User: The target is carboxymuconolactone decarboxylase, a bacterial protein, shown here as what may be a single domain of it. The binder is a 75-residue minibinder.
Target sequence: MRAYEALGEATQQAGPLDAKTRALAKLGIAVGAWREGAVHSHTRRALDAGCSPDEIRHVVLLATTTLGFPSMMAALTWVEDVLQKK
Starting binder sequence: EEDLSERAERELRLFAILLRLMAERGVPEEELEAFFRMFLDFIEDRFDDEEAEAMKRRARRLLEKALRESRRRRQ

Predicted complex (target, then binder):
Amino acid sequence: MRAYEALGEATQQAGPLDAKTRALAKLGIAVGAWREGAVHSHTRRALDAGCSPDEIRHVVLLATTTLGFPSMMAALTWVEDVLQKK
Amino acid sequence: EEDLSERAERELRLFAILLRLMAERGVPEEELEAFFRMFLDFIEDRFDDEEAEAMKRRARRLLEKALRESRRRRQ
């Protein structure tokens, strides 16, 4: 567990992406991995990093041509689970 | 307007959010219409005929609203 946490921290520090950009990128990865809980978690982290609801929705919309419309709609459901709770 | 299931109402709300987002960003009307057709296919695949027909009518009204707002912004 500690090695995995250390790797996570190192990858966050390894490049020039700012906190908002990293949070949105990780959300996109969670959507692609097709894990509802991960999408919930990374939506919350994106909000904490200062991303707007529409920036978060845009990440999901980008999946339309990559994952397909039905998969994009499902991911949007998961994102909205968080956004509507505020 | 017909009574729709909670699931059908949710899908329509999400579609409306997507249309608003795209229209605000200046997505061309052709692409909004293409997105609408993808949603119609999605509805057909997942809902029974009676509910799907009600959803399609409402989705068309949502599209028409988005197109009117898109045209207004260009003036």
Every structure and every shift in binding discussed here comes from computation, not from an experiment. First step: would p.Ile17Leu/p.Phe42Trp disrupt binding to the target?

Advisor: Ile17 is in the binder's first helix and Phe42 in its second. The starting design has no dependable modelled pose, so what they touch can't be stated. Yes, binding is predicted to be disrupted, plainly though not drastically, and the starting design stays the best so far. The variant has no dependable pose either. Both substitutions swap one oily side chain for another, so a change of shape may matter, but the pair can't be separated.

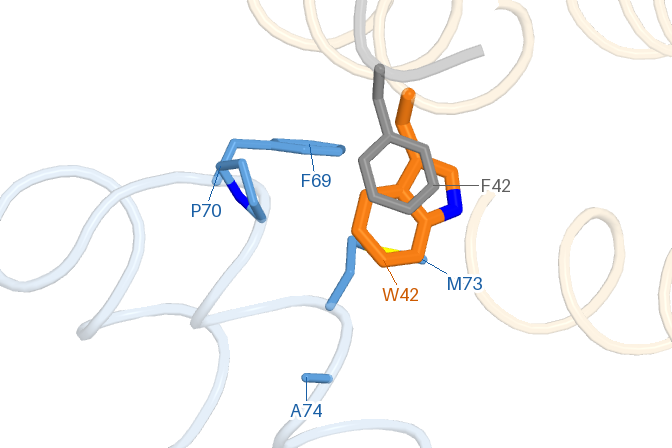
Close-up of p.Phe42Trp, with the old side chain in gray, the new one in orange and target residues Phe69, Pro70, Met73 and Ala74 in blue. The close-ups each come from a single predicted structure, whose polar contacts are dashed; the description keeps to bonds found in a majority of the models.

User: If we introduced p.Leu14Ala into that same starting design, should we expect the binder to improve?

Advisor: Leu14 is in the first helix, and its contacts are equally uncertain. No, expect no meaningful change; the prediction is level, and the substitution isn't carried forward. Alanine is much smaller and would normally give up oily contact, but without a trustworthy pose nothing shows whether any was lost.

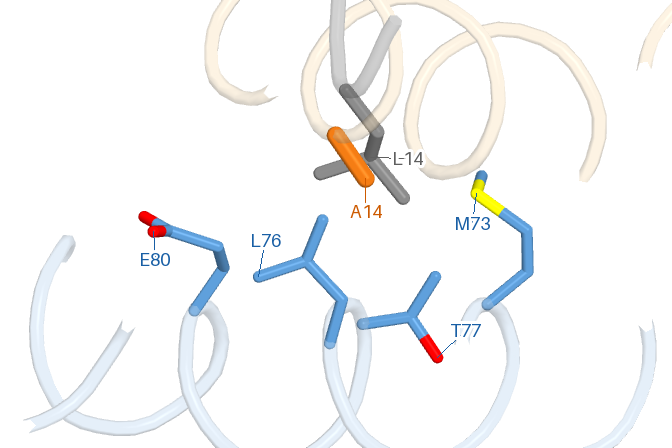
Close-up of p.Leu14Ala, with target residues Met73, Leu76, Thr77 and Glu80.

User: Up, down, or flat: predicted binding after p.Phe35Leu/p.Met38Leu?

Advisor: Both residues belong to the second helix, again with no reliable contacts to report. Flat, by prediction, so the starting design remains the best so far. Leucine keeps both positions oily, which may be why little changes, though the uncertain pose leaves that open.

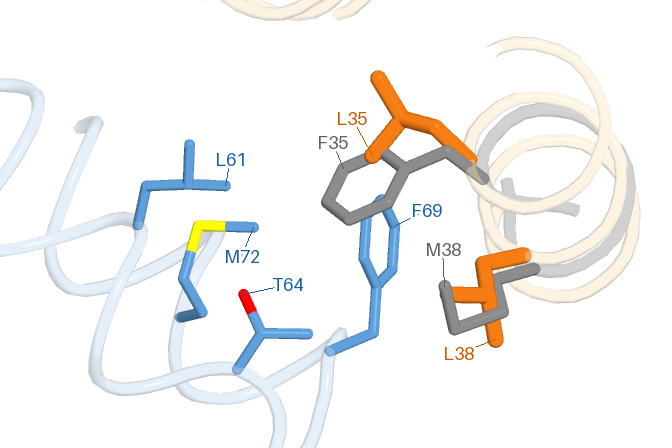
Close-up of p.Phe35Leu/p.Met38Leu, with target residues Leu61, Thr64, Phe69 and Met72.

User: Next is p.Glu44Arg, on the second helix. Does this variant retain less affinity for the target than the best design so far?

Advisor: What Glu44 touches is as unclear as the rest. No, the variant is predicted to hold more, a plain gain, so p.Glu44Arg is carried forward. The modelled pose is now dependable enough to read, yet Arg44 itself has no lasting contact with the target. Direct contact therefore doesn't explain the gain.

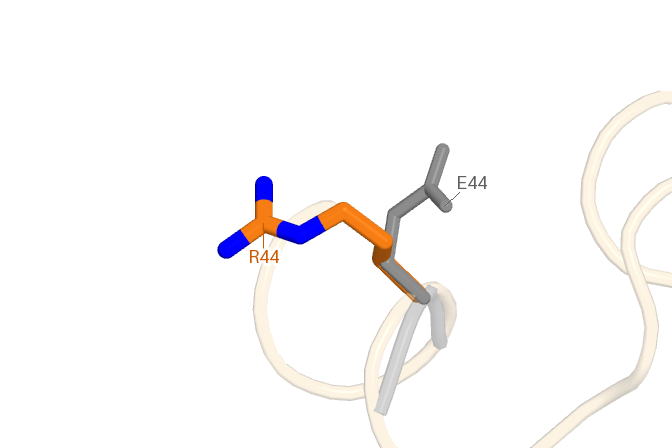
Close-up of p.Glu44Arg, with no target residue close enough to be drawn.

User: With Arg44 in place, does p.Arg10Pro/p.Ile17Met strengthen the binding of the binder to the target?

Advisor: Both are on the first helix. Arg10 only grazes the target's Thr77, while Ile17 rests against the target's Arg57. No, binding is predicted to get much weaker, and the pair is dropped. The variant has no dependable pose, so its new contacts are unknown. Proline tends to break helices, which could be part of the trouble, but the methionine came with it and neither can be blamed alone.

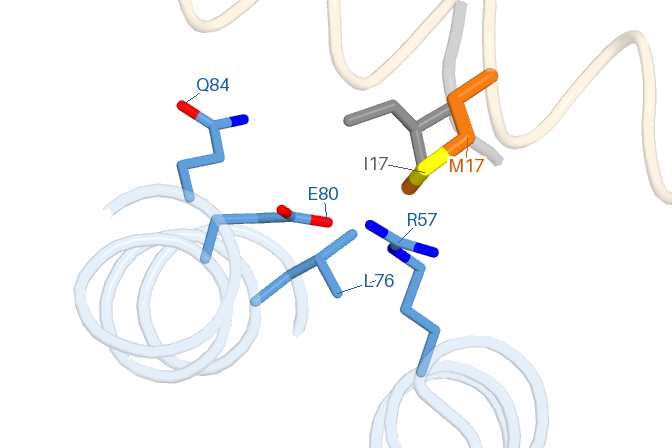
Close-up of p.Ile17Met, with target residues Arg57, Leu76, Glu80 and Gln84.

User: Now Arg10 alone: would p.Arg10Trp disrupt binding to the target?

Advisor: Arg10 starts from the same light touch on Thr77. Yes, binding is predicted to be badly disrupted, and arginine stays. No reliable contacts can be given for Trp10. The likely reason is that a positive charge is replaced by a large, uncharged aromatic ring beside an acidic stretch of the target, which includes Glu80 and Asp81.

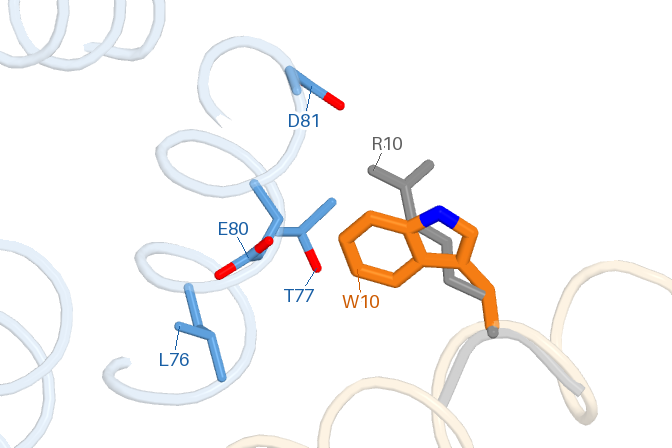
Close-up of p.Arg10Trp, laid onto the earlier design's pose, with target residues Leu76, Thr77, Glu80 and Asp81.

User: If we introduced p.Leu21Arg/p.Phe35His, should we expect the binder to improve?

Advisor: Leu21, on the first helix, lies against the target's Asp54 and Arg57. Phe35, on the second, lies against Leu61, Thr64 and Phe69. No, expect a steep decline; the best design so far is unchanged. The variant has no trustworthy pose. Both substitutions put a more polar side chain where an oily one was buried against the target, a probable cause, though their shares can't be told apart.

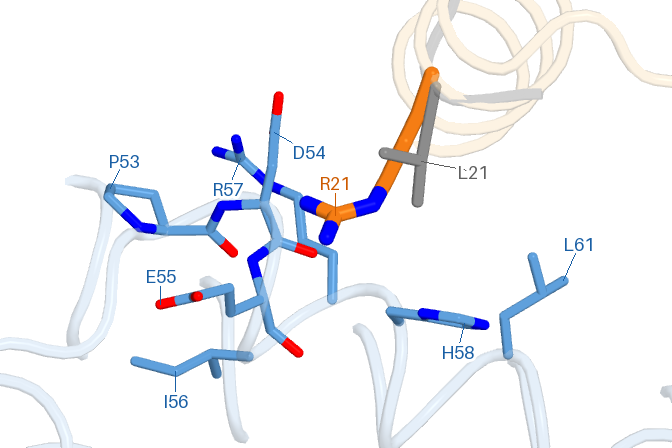
Close-up of p.Leu21Arg, laid onto the earlier design's pose, with target residues Pro53, Asp54, Glu55, Ile56, Arg57, His58 and Leu61.

User: Up, down, or flat: predicted binding after p.Arg25Asn/p.Phe42Tyr?

Advisor: Arg25, on the first helix, has no lasting contact with the target. Phe42, on the second, sits against the target's Phe69, Pro70 and Met73. Up, by prediction, and plainly so; both substitutions are carried forward. Asn25 still makes no steady contact, and Tyr42 touches the same three residues. Tyrosine keeps the aromatic ring, which fits the contacts being preserved, but the contacts don't explain the gain or say which substitution brings it.

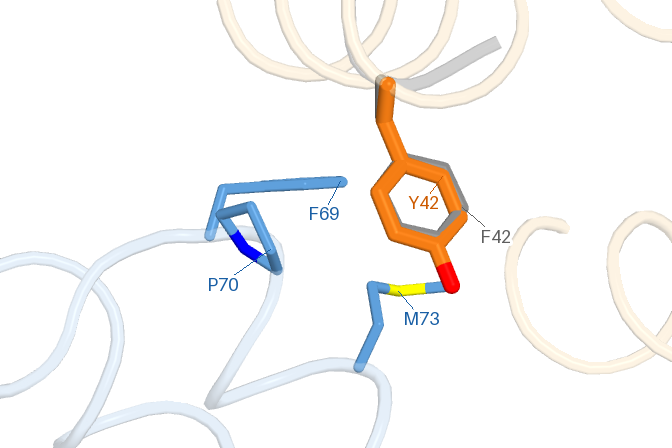
Close-up of p.Phe42Tyr, with target residues Phe69, Pro70 and Met73.

User: Does the p.Arg10Lys/p.Glu24Lys variant retain less affinity for the target than the best design so far?

Advisor: In the current model, Arg10's side chain hydrogen-bonds to the backbone of the target's Thr77 and forms a salt bridge with Asp81. Glu24, also on the first helix, sits near Asp54, a like charge. No, it is predicted to retain about the same, so neither substitution is kept. Lys10 keeps the salt bridge but loses the hydrogen bond, while Lys24 gains a salt bridge with Asp54. A loss and a gain may offset each other, though only the pair was tested.

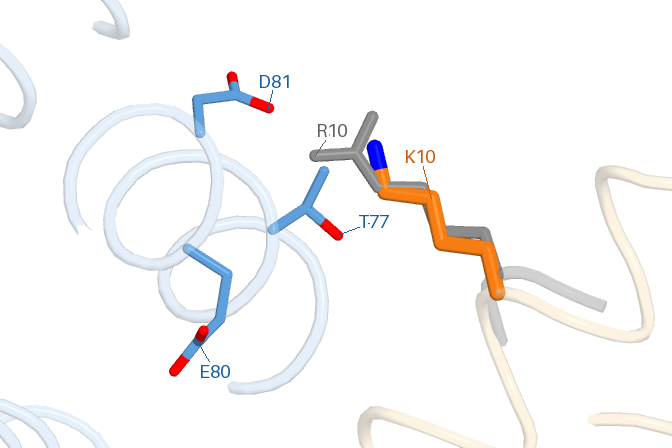
Close-up of p.Arg10Lys, with target residues Thr77, Glu80 and Asp81.

User: Leu14 again, now with contacts to read. Does p.Leu14Met strengthen the binding of the binder to the target?

Advisor: Leu14 nestles against the target's Met73, Leu76, Thr77 and Glu80. No, binding is predicted to stay about the same, and leucine remains. Met14 keeps all of those contacts except Met73. Nearby, Leu18 picks up Leu61, Leu21 picks up His58, and Phe35 trades Thr64 for Met72. Both side chains are oily and similar in size, which probably explains the tie.

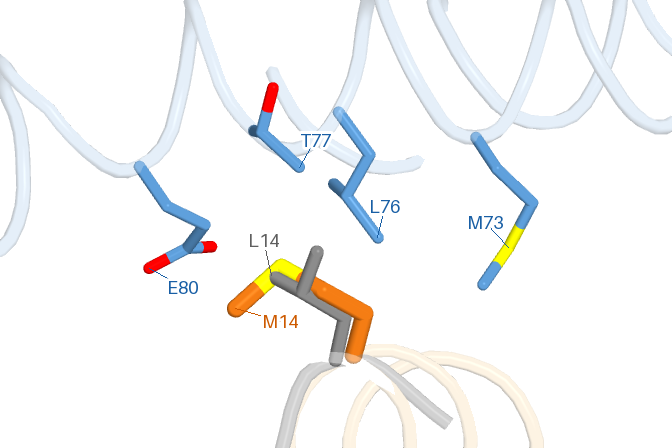
Close-up of p.Leu14Met, with target residues Met73, Leu76, Thr77 and Glu80.

User: Would p.Met38Leu, this time without a change at Phe35, disrupt binding to the target?

Advisor: Met38 leans on the target's Phe69. No, it is predicted to enhance binding, a plain gain, and p.Met38Leu is carried forward. Leu38 leans on the same Phe69. An oily side chain against an aromatic ring suits this spot either way; the listed contact doesn't show why leucine does better.

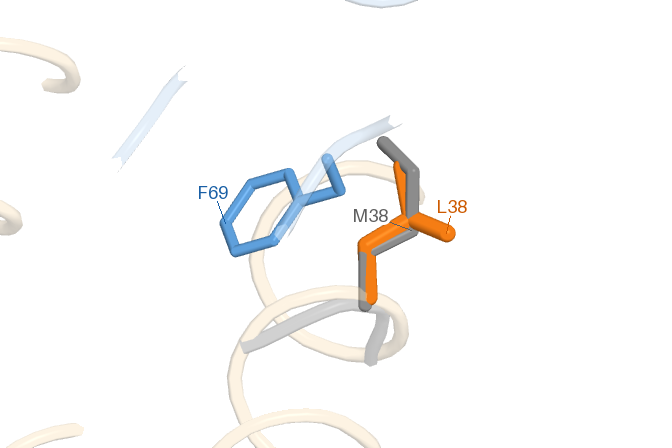
Close-up of p.Met38Leu, with target residue Phe69.

User: If we introduced p.Glu29Asp/p.Arg37Gln, should we expect the binder to improve?

Advisor: Both are on the second helix, and neither has a steady contact with the target. Yes, improvement is expected, again a plain one, and both are carried forward. Asp29 and Gln37 don't make steady contact either. Elsewhere, Leu18 gains Leu61, Leu21 gains His58, and Phe35 exchanges Thr64 for Met72. The same shifts accompanied p.Leu14Met without any predicted gain, so they don't account for this one.

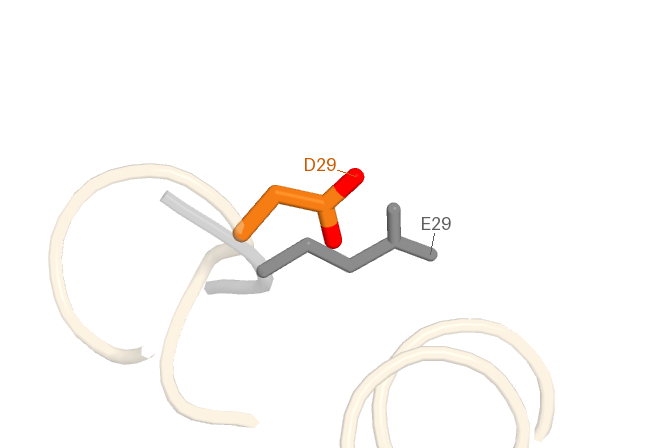
Close-up of p.Glu29Asp, with no target residue close enough to be drawn.

User: Up, down, or flat: predicted binding after p.Ser5Thr/p.Glu11Ser?

Advisor: Ser5 is in the loop before the first helix and doesn't make steady contact. Glu11, on that helix, just brushes the target's Met73. Flat, by prediction, so both original residues stay. Thr5 remains without contact and Ser11 brushes Met73 just as lightly. With so little contact at stake, a small effect is unsurprising.

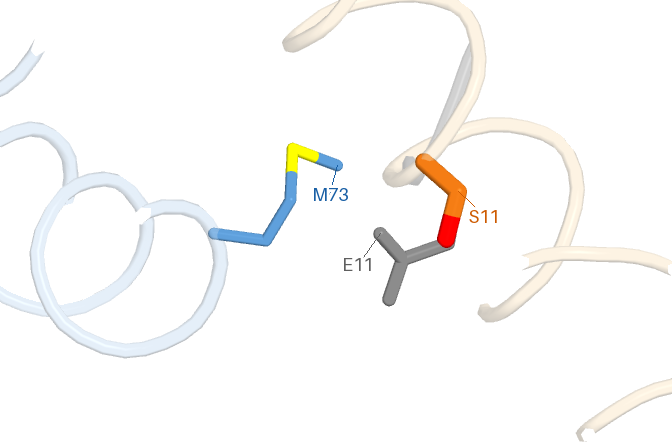
Close-up of p.Glu11Ser, with target residue Met73.

User: Does the p.Glu1Ser/p.Arg58Glu variant retain less affinity for the target than the best design so far?

Advisor: Glu1 is at the start of the chain, in a loop, and Arg58 is on the third helix; neither steadily touches the target. No, it is predicted to retain the same, and the pair isn't adopted. Ser1 and Glu58 are equally out of contact. Even reversing the charge at position 58 may matter little so far from the interface.

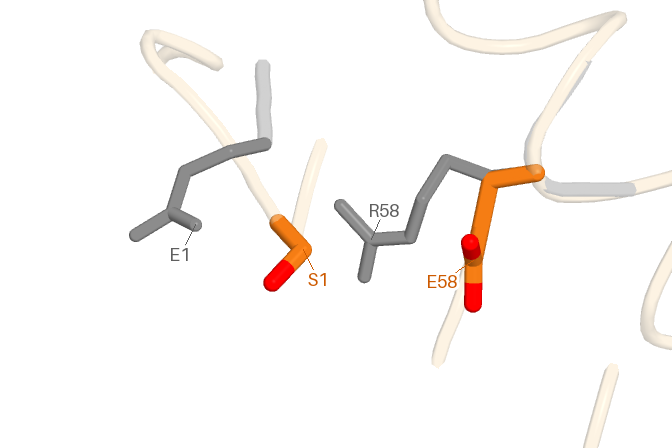
Close-up of p.Glu1Ser/p.Arg58Glu, the old binder laid onto the new pose, with no target residue close enough to be drawn.

User: Does p.Ile17Thr/p.Leu21Arg strengthen the binding of the binder to the target?

Advisor: Ile17 rests on the target's Arg57, and Leu21 on Asp54, Arg57 and His58. No, binding is predicted to get much weaker, and the best design so far stands. Thr17 only skims Arg57. Arg21 gains a salt bridge with Asp54 but loses Arg57 and His58, and the binder's Arg20 gives up its own salt bridge with Asp54. Leu14 also loses Met73, while Arg10 gains a hydrogen bond to Thr77's backbone and Phe35 gains Thr64. The new charge pairing probably doesn't repay the oily contact lost, though the two substitutions can't be judged separately.

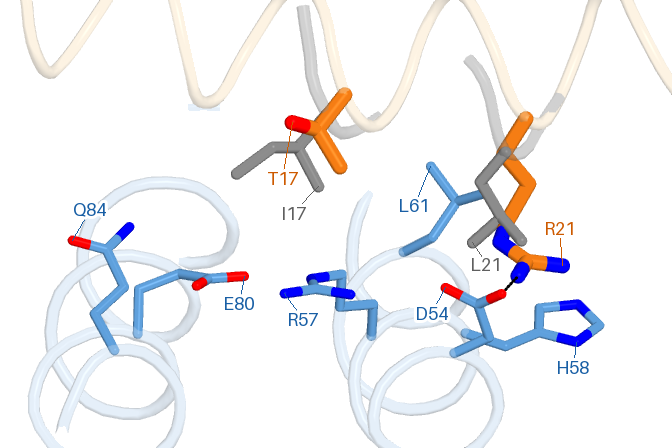
Close-up of p.Ile17Thr/p.Leu21Arg, with target residues Asp54, Arg57, His58, Leu61, Glu80 and Gln84.

User: Would p.Leu14Tyr/p.Phe35Ile disrupt binding to the target?

Advisor: Leu14 touches the target's Met73, Leu76, Thr77 and Glu80; Phe35 touches Leu61, Phe69 and Met72. Yes, binding is predicted to be severely disrupted, and neither substitution is kept. Tyr14 loses Met73, and Ile35 holds only Phe69. The smaller isoleucine, which has no ring, may leave part of the oily surface uncovered, but the tyrosine could be equally at fault.

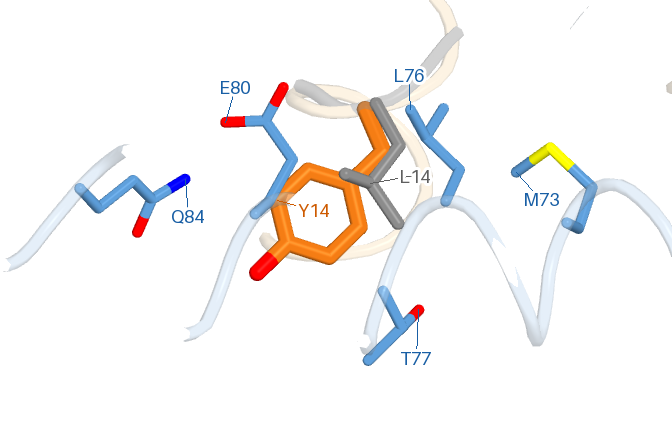
Close-up of p.Leu14Tyr, with target residues Met73, Leu76, Thr77, Glu80 and Gln84.

User: Which design is best overall?

Advisor: The one carrying p.Glu44Arg, p.Arg25Asn/p.Phe42Tyr, p.Met38Leu and p.Glu29Asp/p.Arg37Gln. It is predicted to bind far better than the starting design, with a dependable modelled interface.
Final binder sequence: EEDLSERAERELRLFAILLRLMAENGVPDEELEAFFQLFLDYIRDRFDDEEAEAMKRRARRLLEKALRESRRRRQ

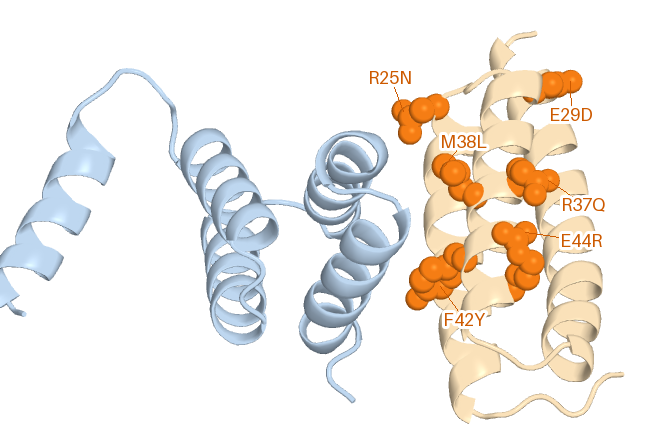
The whole final complex, with the target in pale blue, the binder in pale orange and the side chains that differ from the start as orange spheres.

User: So what does this target want from a binder?

Advisor: The predictions favor two helices presenting a continuous oily face. On the first, Leu14, Ile17, Leu18 and Leu21 cover a strip running from the target's Asp54 and Arg57 to Glu80. On the second, Phe35, Leu38, Phe39 and Tyr42 gather around Phe69, with Leu61, Met72, Pro70 and Met73 nearby.

Position 14 suits a flexible oily side chain: leucine and methionine are predicted to be equivalent. Alanine also looked level, but only in the starting design, where the pose was unclear. Position 38 favors leucine over methionine. Position 42 accepts tyrosine in place of phenylalanine. Keeping Ile17, Leu21 and Phe35 looks prudent, since most variants there fared worse, but every one was tested alongside another substitution. The exception, Phe35Leu, was level, also in the starting design.

Charge matters at the edges. Position 10 favors a positive side chain facing Asp81: tryptophan there is predicted to be very harmful, while lysine looked tolerable in a paired test. Arg20 pairs with Asp54.

What to avoid is polar or charged groups within the oily face, even when they can form a salt bridge, and proline within the first helix, though that warning too rests on a paired test. Positions away from the interface still deserve attention: Arg44 is predicted to help without steady contact, for reasons the model doesn't reveal.